# Sequential substitutions in an 85-residue minibinder against a Flavobacterium RelE/ParE-family toxin

An arginine gives this site its character: it lies on a helical face of the target that is otherwise largely nonpolar, and the starting binder holds it with two acidic side chains. The target is a type II toxin-antitoxin system toxin of the RelE/ParE family from Flavobacterium, and the sequence shown may be one domain of it.

Target sequence: MIRKVIISSKAQNSLVEIAGYIENKFSVNARIIFMKKFRDSVLIASENPKIFPLSLNDKKLHKCVVTKQTSFLYKFNPTKLEIISIFDTRQNPNKIKKDIK

Starting binder sequence: MSSSLSRRIRRLQREGKRYKKEKPLKNPEEAARAFAEAAKEELRSSDLSSIEKSLIKDTAWLILLKIIGDPGVAEEYGKSFEEEE

Here is the predicted structure of the unmutated complex.
């Protein structure tokens, strides 16, 4: 059974910012590849949410590494998976600490 | 070029938000179907390059996921966009 996926407004805004950064810095093709990796990672997490480890910074959240630079934090229960934040270490390292708290 | 494409993407995001907000459709599947038809109409434009179509499809997936909540179902609607090509 696949859990209902919920993306917070904050996580959605971050995804748009990261995708825009990738497009502007590299290319439209790089954005397309990134978005496919993100979609695939969300599907995997929704089907088997325990496959990704707990975050070192917040033991209540799991962390899925999408690329070397981009990860998302999520929590889940039997019926839903909630994506809490999405971050990219190139964009703002200090934002990662703030979002966790 | 990327500026013009960004405006088209924001338009789709506004349309997806409107379908979700304006609840004349009582269930997520009806809202998703209506949005998917709007997205297919955008993809039929002769002015779009293949790269622009790919970006619109990716943006539509995010919006569909927000409406329906099931990433597998959202991906299935996305496959229907590819079949229109």
């Amino acid at each position: 059974m696949i859990r209902k996926v919920i993306i917070s407004s904050k996580a959605q805004n971050s995804l748009v910012e990261i995708a825009g950064y990738i497009e502007n810095k590299f290319s439209v093709n790089a954005r397309i590849i990134f978005m496919k990796k993100f979609r695939d990672s969300v599907l995997i997490a929704s089907e088997n949410p325990k496959i990704f480890p707990l975050s070192l910074n917040d033991k209540k959240l799991h962390k899925c590494v999408v690329t070397k630079q981009t990860s998302f934090l999520y929590k889940f229960n039997p019926t839903k998976l909630e994506i809490i934040s999405i971050f990219d270490t190139r964009q703002n390292p200090n934002k990662i600490k703030k979002d966790i708290k | 070029m990327s500026s013009s494409l960004s405006r088209r993407i924001r338009r789709l995001q506004r349309e997806g938000k409107r379908y979700k907000k304006e609840k004349p459709l009582k269930n997520p599947e009806e809202a998703a179907r209506a949005f998917a038809e709007a997205a297919k109409e955008e993809l039929r434009s002769s002015d779009l390059s293949s790269i622009e179509k790919s970006l619109i499809k990716d943006t539509a997936w995010l919006i569909l996921l927000k409406i329906i909540g099931d990433p597998g179902v959202a991906e299935e609607y996305g496959k229907s966009f590819e079949e229109e090509e």

Every structure and every change in binding described here comes from computation; nothing was measured at the bench.

The arginine is the target's R39. In the starting model, the binder's D58 (helix 3) and E75 (helix 4) both form salt bridges with it, and W61 lies against it and F38. Further along helix 3, I51, S54 and L55 cover the target's V28 and I32, while L62 meets L15 and L65 meets V5. The G69 backbone, in the loop after helix 3, hydrogen-bonds to the V5 backbone. P71, at the start of helix 4, fills a nonpolar patch formed by I2, V5, V42 and L43. Each trial below modifies the parent, meaning the best design so far.

Trial 1. Swapping in I51L/P71D is predicted to leave the binder a weaker binder of the target than the parent, which stays unchanged. In the parent, I51 on helix 3 rests on the target's V28, and P71 on helix 4 covers I2, V5, V42 and L43. The variant has no dependable modelled interface, so its new contacts are unknown. A plausible reason is that aspartate brings a negative charge to a nonpolar patch, but the two substitutions are not separated.

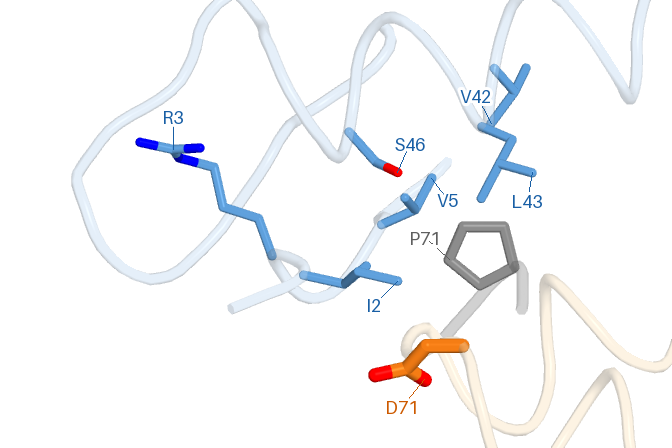
P71D laid onto the earlier design's pose, with the old side chain gray, the new one orange, and the target's I2, R3, V5, V42, L43 and S46 blue. The close-ups each come from a single predicted structure, whose polar contacts are dashed; some don't hold up in repeat predictions, and the text doesn't count them.

Trial 2. With G69S/E75R, the binder is likely looser than the parent, which is kept. G69 sits in the loop between helices 3 and 4 and pairs with the target's V5, backbone to backbone. E75, on helix 4, makes a salt bridge with R39. The model does not settle on a placement for the variant. The likeliest problem is charge: R75 would offer a positive side chain to a positive R39. Any cost of serine at 69 remains unresolved.

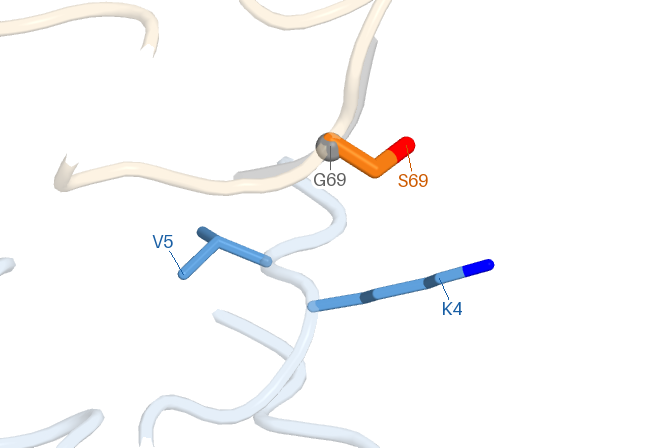
G69S beside the target's K4 and V5.

Trial 3. As a result of W61D/L65M/G72W, predicted affinity decreases, and the parent carries on. W61 and L65 are helix 3 residues, the first lying against the target's F38 and R39 and the second against V5. G72, on helix 4, has only a marginal contact with L43. No reliable interface is available for the triple variant. Aspartate lacks the broad aromatic surface that tryptophan offers F38, which may account for part of the loss, though three changes arrive together.

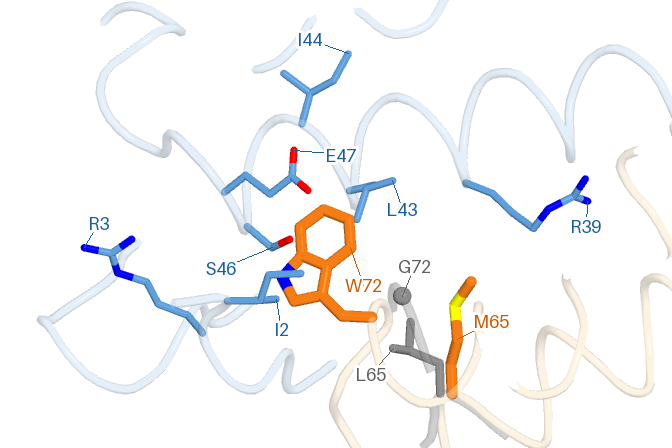
L65M and G72W laid onto the earlier design's pose, with the target's I2, R3, R39, L43, I44, S46 and E47.

Trial 4. Swapping in K20E/I51S is predicted to leave the binder a much stronger binder of the target, and both substitutions enter the new parent. On helix 3, I51 had rested on the target's V28; S51 instead hydrogen-bonds to E23. Nearby, L65 gains contact with I7 while L55 loses R31. Residue 20, on helix 1, has no steady target contact before or after. The inference is that a small polar side chain suits the charged E23 better than isoleucine does, although K20E may also contribute.

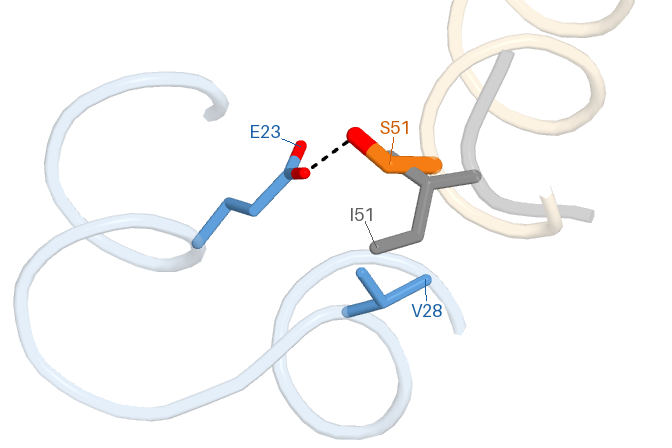
I51S, with the old binder laid onto the new pose, near the target's E23 and V28.

Trial 5. With K66R/P71A, the binder is likely looser than the parent, which stays in place. On helix 3, K66 had only a slight contact with the target's K4 and Q12; R66 hydrogen-bonds to the I7 backbone and to Q12. On helix 4, P71 had covered V5, V42, L43 and S46, whereas A71 keeps only L43. L55 regains R31, and E75 no longer packs against R39. The smaller alanine may give up useful contact, but gains and losses are mixed and neither substitution is isolated.

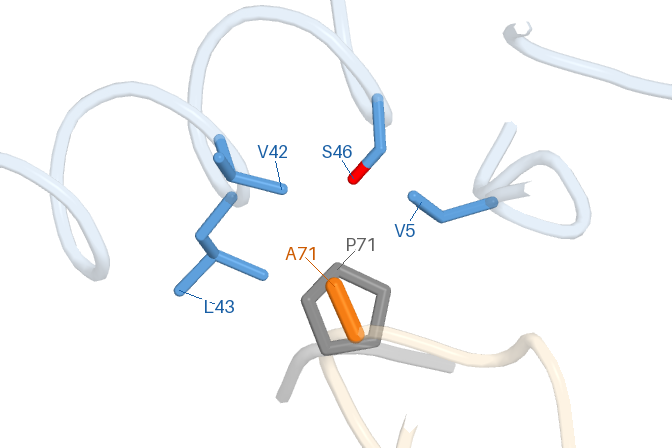
P71A beside the target's V5, V42, L43 and S46.

Trial 6. As a result of L62Y/K66L/P71R, predicted affinity drops sharply, and the parent is retained. L62, on helix 3, meets the target's L15; K66, one turn on, has only its slight contact with K4 and Q12; P71 covers V5, V42, L43 and S46 from helix 4. The variant's interface cannot be modelled with assurance. One probable difficulty is arginine's charge against the nonpolar part of the patch around 71, but the triple change hides each share.

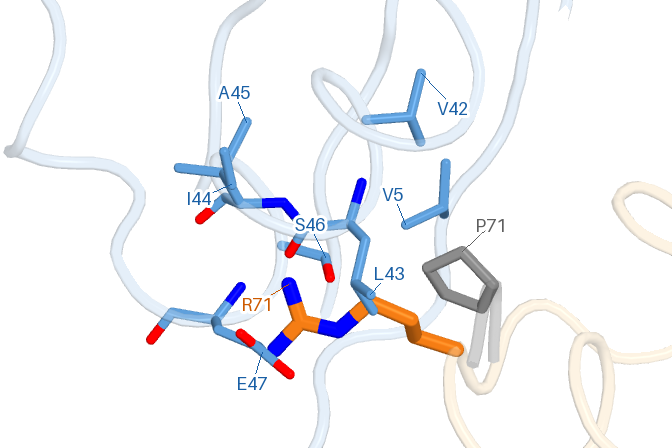
P71R laid onto the earlier design's pose, with the target's V5, V42, L43, I44, A45, S46 and E47.

Trial 7. Swapping in K23Q/S51V is predicted to leave the binder a far weaker binder of the target, so the parent stands. Residue 23 lies in a loop and has no steady target contact in either form. On helix 3, S51 had hydrogen-bonded to the target's E23; V51 merely lies against E23 and V28. L55 gains R31 and L62 gains Q12, so the loss comes despite added contacts. The probable reason is that valine's nonpolar side chain cannot replace serine's hydrogen bond.

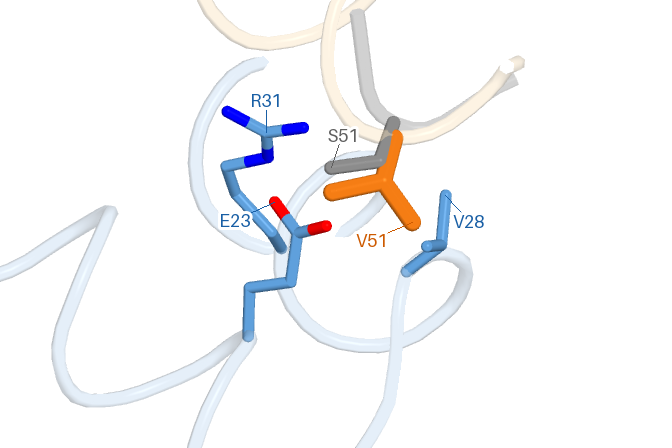
S51V near the target's E23, V28 and R31.

Trial 8. With K23D/L65F/E75S, the binder is likely much looser than the parent, which remains. Loop residue K23 has no steady contact. L65, on helix 3, rests on the target's V5 and I7, and E75, on helix 4, both packs against R39 and forms a salt bridge with it. The model leaves the variant's contacts undetermined. Serine carries no charge to pair with R39, a likely cost, while the effect of the larger phenylalanine cannot be read separately.

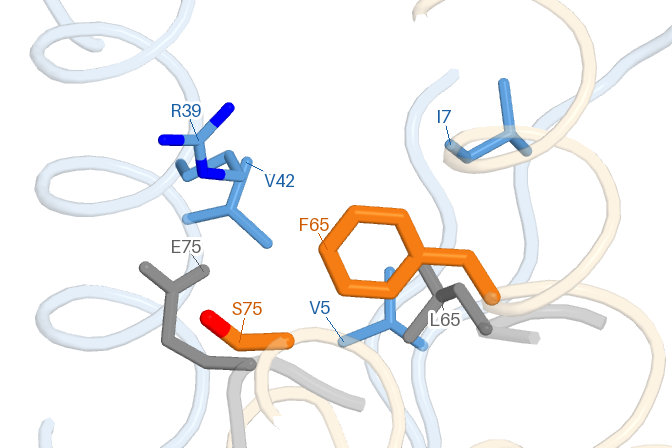
L65F and E75S near the target's V5, I7, R39 and V42.

Trial 9. As a result of S51M/S54W/K66L, predicted affinity falls steeply, and the parent is unchanged. All three residues are on helix 3. S51 hydrogen-bonds to the target's E23, S54 lightly touches V28, R31 and I32, and K66 has a marginal contact with K4 and Q12. No trustworthy placement emerges for the variant. Methionine and tryptophan are much bulkier than serine, and crowding is a reasonable suspicion, but it cannot be assigned to one position.

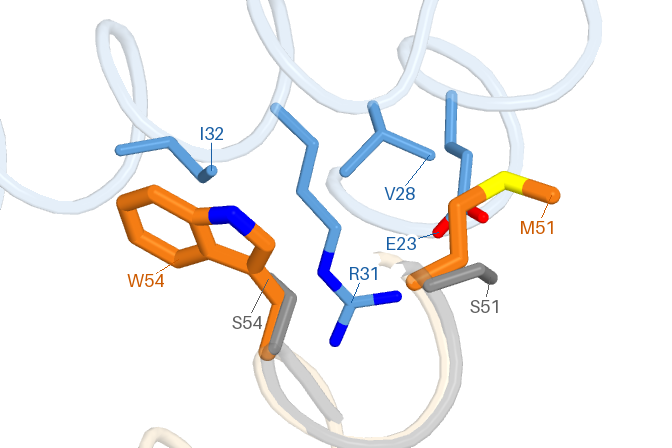
S51M and S54W laid onto the earlier design's pose, with the target's E23, V28, R31 and I32.

Trial 10. Swapping in S51V/P71A/E75W is predicted to leave the binder a far weaker binder of the target, and the parent holds its place. The parent uses S51 on helix 3 to hydrogen-bond E23, and P71 and E75 on helix 4 to cover V5, V42, L43 and S46 and to bridge R39. The variant's own interface is too uncertain to describe. Tryptophan has no negative charge to offer R39, one likely contribution among three.

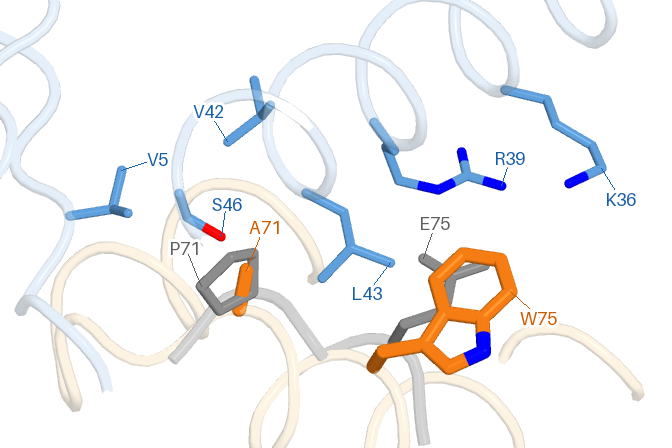
P71A and E75W laid onto the earlier design's pose, with the target's V5, K36, R39, V42, L43 and S46.

Trial 11. With L62M/K66S, the binder is likely looser than the parent, which continues. On helix 3, L62 meets only the target's L15, whereas M62 reaches I7, Q12 and L15. K66 had slight contact with K4 and Q12; S66 has equally slight contact with V5, I6, I7 and Q12. By count of neighbors, the variant loses little, so these contacts do not explain the predicted weakening.

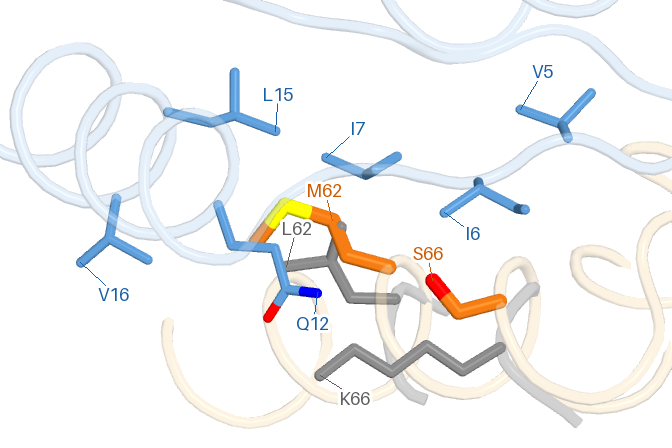
L62M and K66S near the target's V5, I6, I7, Q12, L15 and V16.

Trial 12. As a result of D58P/D70E, predicted affinity decreases greatly, and the parent is kept. In the parent, D58 on helix 3 forms a salt bridge with the target's R31 and lies against M35, while D70 in the following loop touches I2. The variant yields no firm interface. Proline is uncharged and cannot form the salt bridge, probably a substantial cost; whether the longer acid at 70 adds to it is unknown.

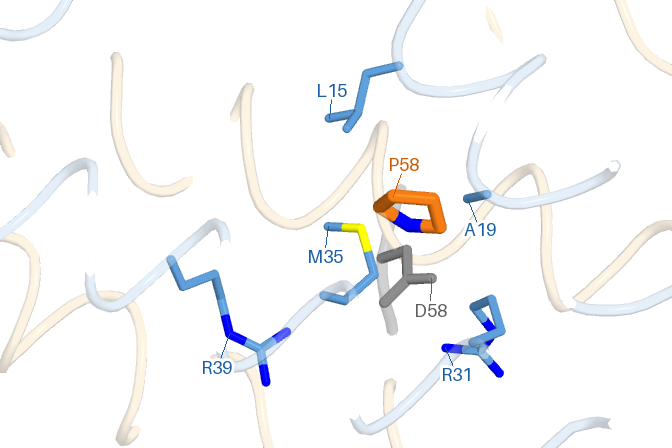
D58P near the target's L15, A19, R31, M35 and R39.

Trial 13. Swapping in S51N/L55T/L65Y is predicted to leave the binder a far weaker binder of the target, so the parent remains. On helix 3, N51 lies against the target's E23 without the hydrogen bond S51 made. T55 keeps the slight contact with R31 that L55 had, and Y65 keeps V5 but loses I7. Elsewhere, W61 loses F38, and P71 loses V42 and S46 while gaining I2. The shrinking nonpolar contact is the likely cause, but three substitutions share it.

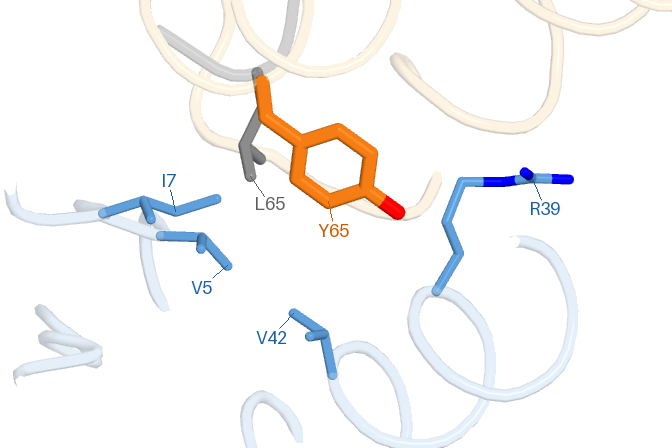
L65Y near the target's V5, I7, R39 and V42.

Trial 14. With L55F/K66M/P71E, the binder is likely much looser than the parent, which is retained. L55 and K66, on helix 3, make only slight contacts, the first with the target's R31 and the second with K4 and Q12. P71, on helix 4, covers V5, V42, L43 and S46. The variant's contacts stay unresolved. Glutamate would set a negative charge against a mainly nonpolar patch, a plausible but unisolated cause.

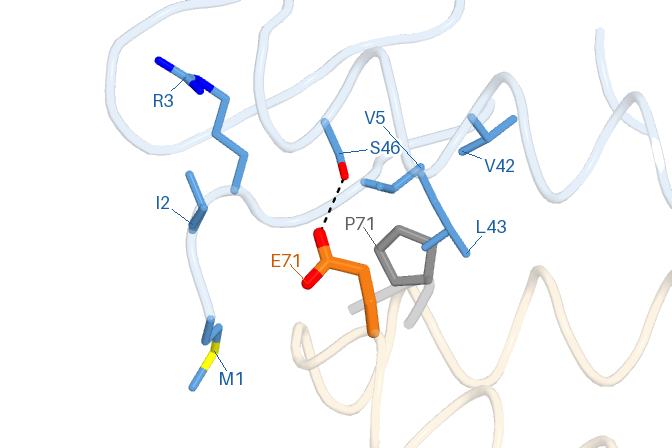
P71E near the target's M1, I2, R3, V5, V42, L43 and S46.

Trial 15. As a result of S46K/L55K, predicted affinity increases, and both lysines join the new parent. On helix 3, L55 had brushed the target's R31; K55 lies against R31 and also forms a salt bridge with E23. Residue 46, in the loop before helix 3, has no steady target contact in either form. The probable benefit is the pairing of opposite charges at E23, though S46K is not tested alone.

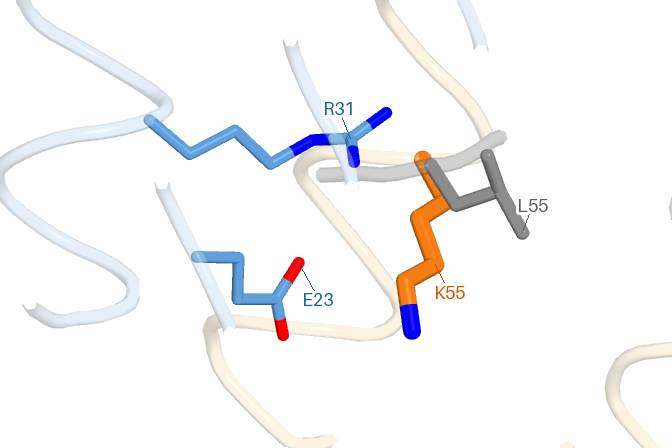
L55K near the target's E23 and R31.

Trial 16. Swapping in D58W/W61Y is predicted to leave the binder a weaker binder of the target, and the parent stays. The binder shifts on the target. On helix 3, W58 hydrogen-bonds to the L15 backbone and packs against L15, A19, F34, M35 and F38, but D58's salt bridge with R31 is gone. Y61 keeps F38 and R39 without W61's contact with I7. K66 gains I7 and a hydrogen bond to S9, and P71 gains I2; S54 loses I32, L65 loses I7 and D70 loses I2. Losing the charge pairing with R31 may outweigh the new contacts.

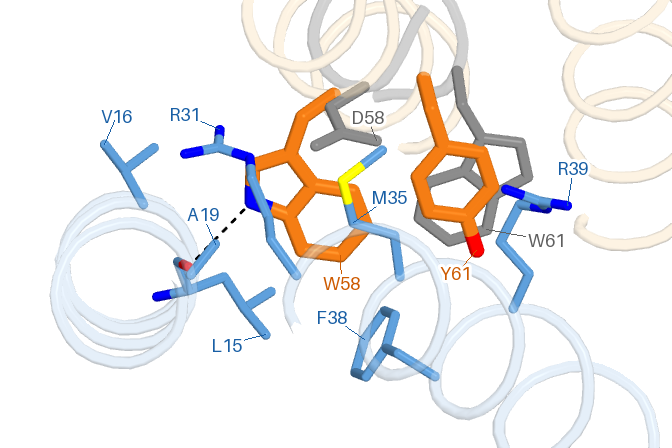
D58W and W61Y near the target's L15, V16, A19, R31, M35, F38 and R39.

Trial 17. With K55R/G69L, the binder is likely much looser than the parent, which carries on. K55, on helix 3, forms a salt bridge with the target's E23 and lies against R31; G69, in the loop, pairs with V5 through its backbone. The variant has no interface solid enough to interpret. Arginine keeps lysine's positive charge, so charge at 55 offers no ready explanation, and the available contacts do not show which substitution does the harm.

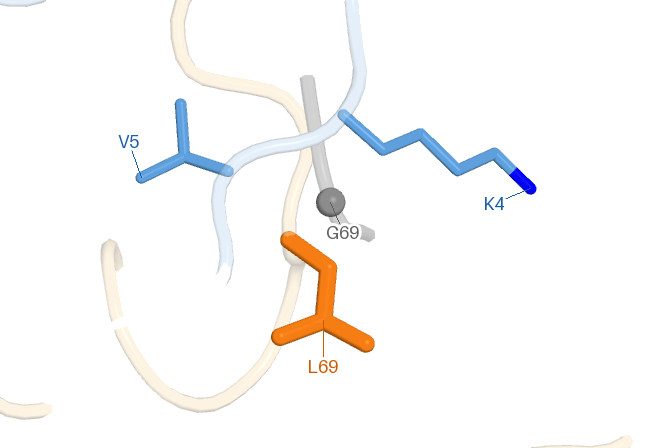
G69L beside the target's K4 and V5.

Trial 18. As a result of S51F/P71V, predicted affinity drops heavily, and the parent is unchanged. On helix 3, S51 had hydrogen-bonded to the target's E23 and rested on V28; F51 lies against G20 and E23. On helix 4, V71 keeps L43 but not V5, V42 or S46. D58 gains packing on R31, while S54 loses I32, W61 loses F38 and L65 loses I7. Phenylalanine cannot supply serine's side-chain hydrogen bond, a likely part of the loss.

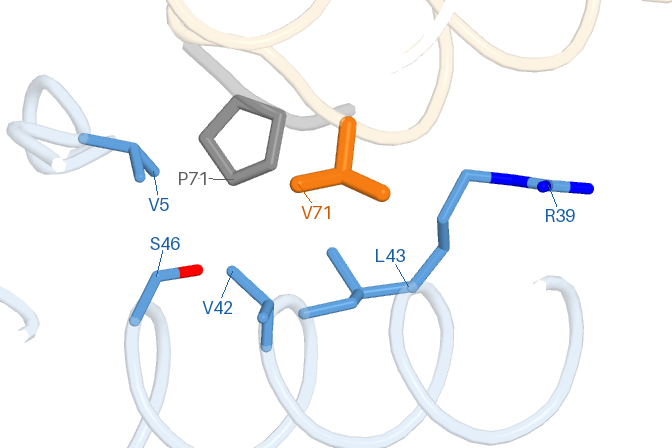
P71V near the target's V5, R39, V42, L43 and S46.

Trial 19. Swapping in R10E/S50K/P71A is predicted to leave the binder a stronger binder of the target, and all three substitutions are carried forward. On helix 3, S50 had barely reached the target's V28; K50 packs against it and hydrogen-bonds to N29. On helix 4, A71 keeps only L43, while E82 gains packing and a salt bridge with R39 as E75 gives up its own. Residue 10, on helix 1, has no steady contact in either form. The longer K50 probably helps by reaching N29, but the three effects are not separated.

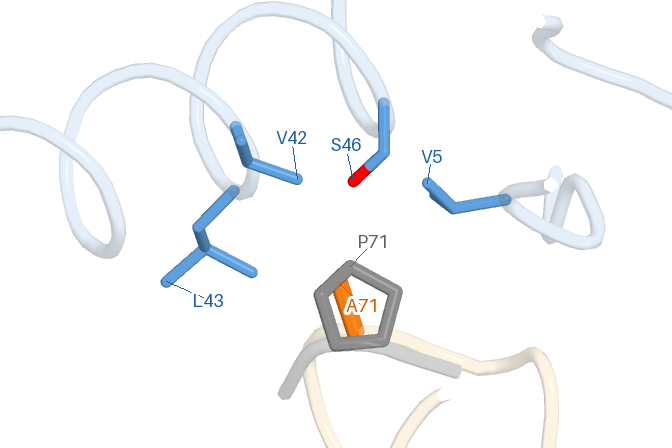
P71A beside the target's V5, V42, L43 and S46.

The last parent is the overall best design, predicted to bind far more strongly than the start. It carries R10E, K20E, S46K, S50K, I51S, L55K and P71A.

Final binder sequence: MSSSLSRRIERLQREGKRYEKEKPLKNPEEAARAFAEAAKEELRSKDLSKSEKSKIKDTAWLILLKIIGDAGVAEEYGKSFEEEE

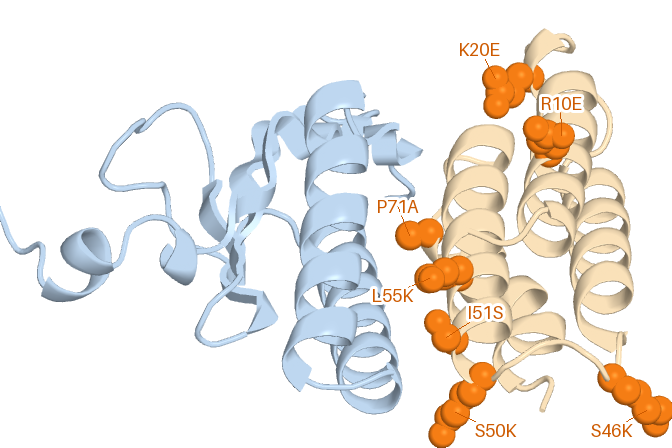
The whole final complex, with the target pale blue, the binder pale orange, and the side chains that differ from the start shown as orange spheres.

What this target wants from a binder

The predictions favor a helix 3 that is polar at one end and nonpolar further along. Near the target's E23, position 51 does best with serine: leucine, valine, methionine, asparagine and phenylalanine all appear in weaker variants, and valine's case is the clearest because its partner substitution touches nothing. Position 55 favors lysine, which can pair with E23, and lysine at 50 can reach N29. The support for both comes from combined substitutions.

Acidic side chains suit the target's arginines. Aspartate at 58 serves R31, and replacing it with proline or tryptophan accompanies predicted losses. R39 needs a glutamate from helix 4, supplied by E75 in earlier models and by E82 in the final one; arginine, serine and tryptophan at 75 all occur in weaker variants.

Nonpolar contact carries the rest. Tryptophan at 61 covers I7, F38 and R39, and leucine at 65 covers V5 and I7; no tested replacement at either position appears in an improved design. Glycine at 69 keeps its backbone pairing with V5, and both serine and leucine there accompany losses. At 71, small and uncharged is the safer choice: aspartate, glutamate and arginine all coincide with weaker predictions, as does valine. Alanine appears in two weaker variants and in the best design, so its value seems to depend on its companions.

The main things to avoid are charge on the patch around V42 and L43, bulky or nonpolar side chains beside E23, and the loss of acids facing R31 and R39. Extra contacts alone are a poor guide, since several variants gain neighbors and are still predicted to bind less well.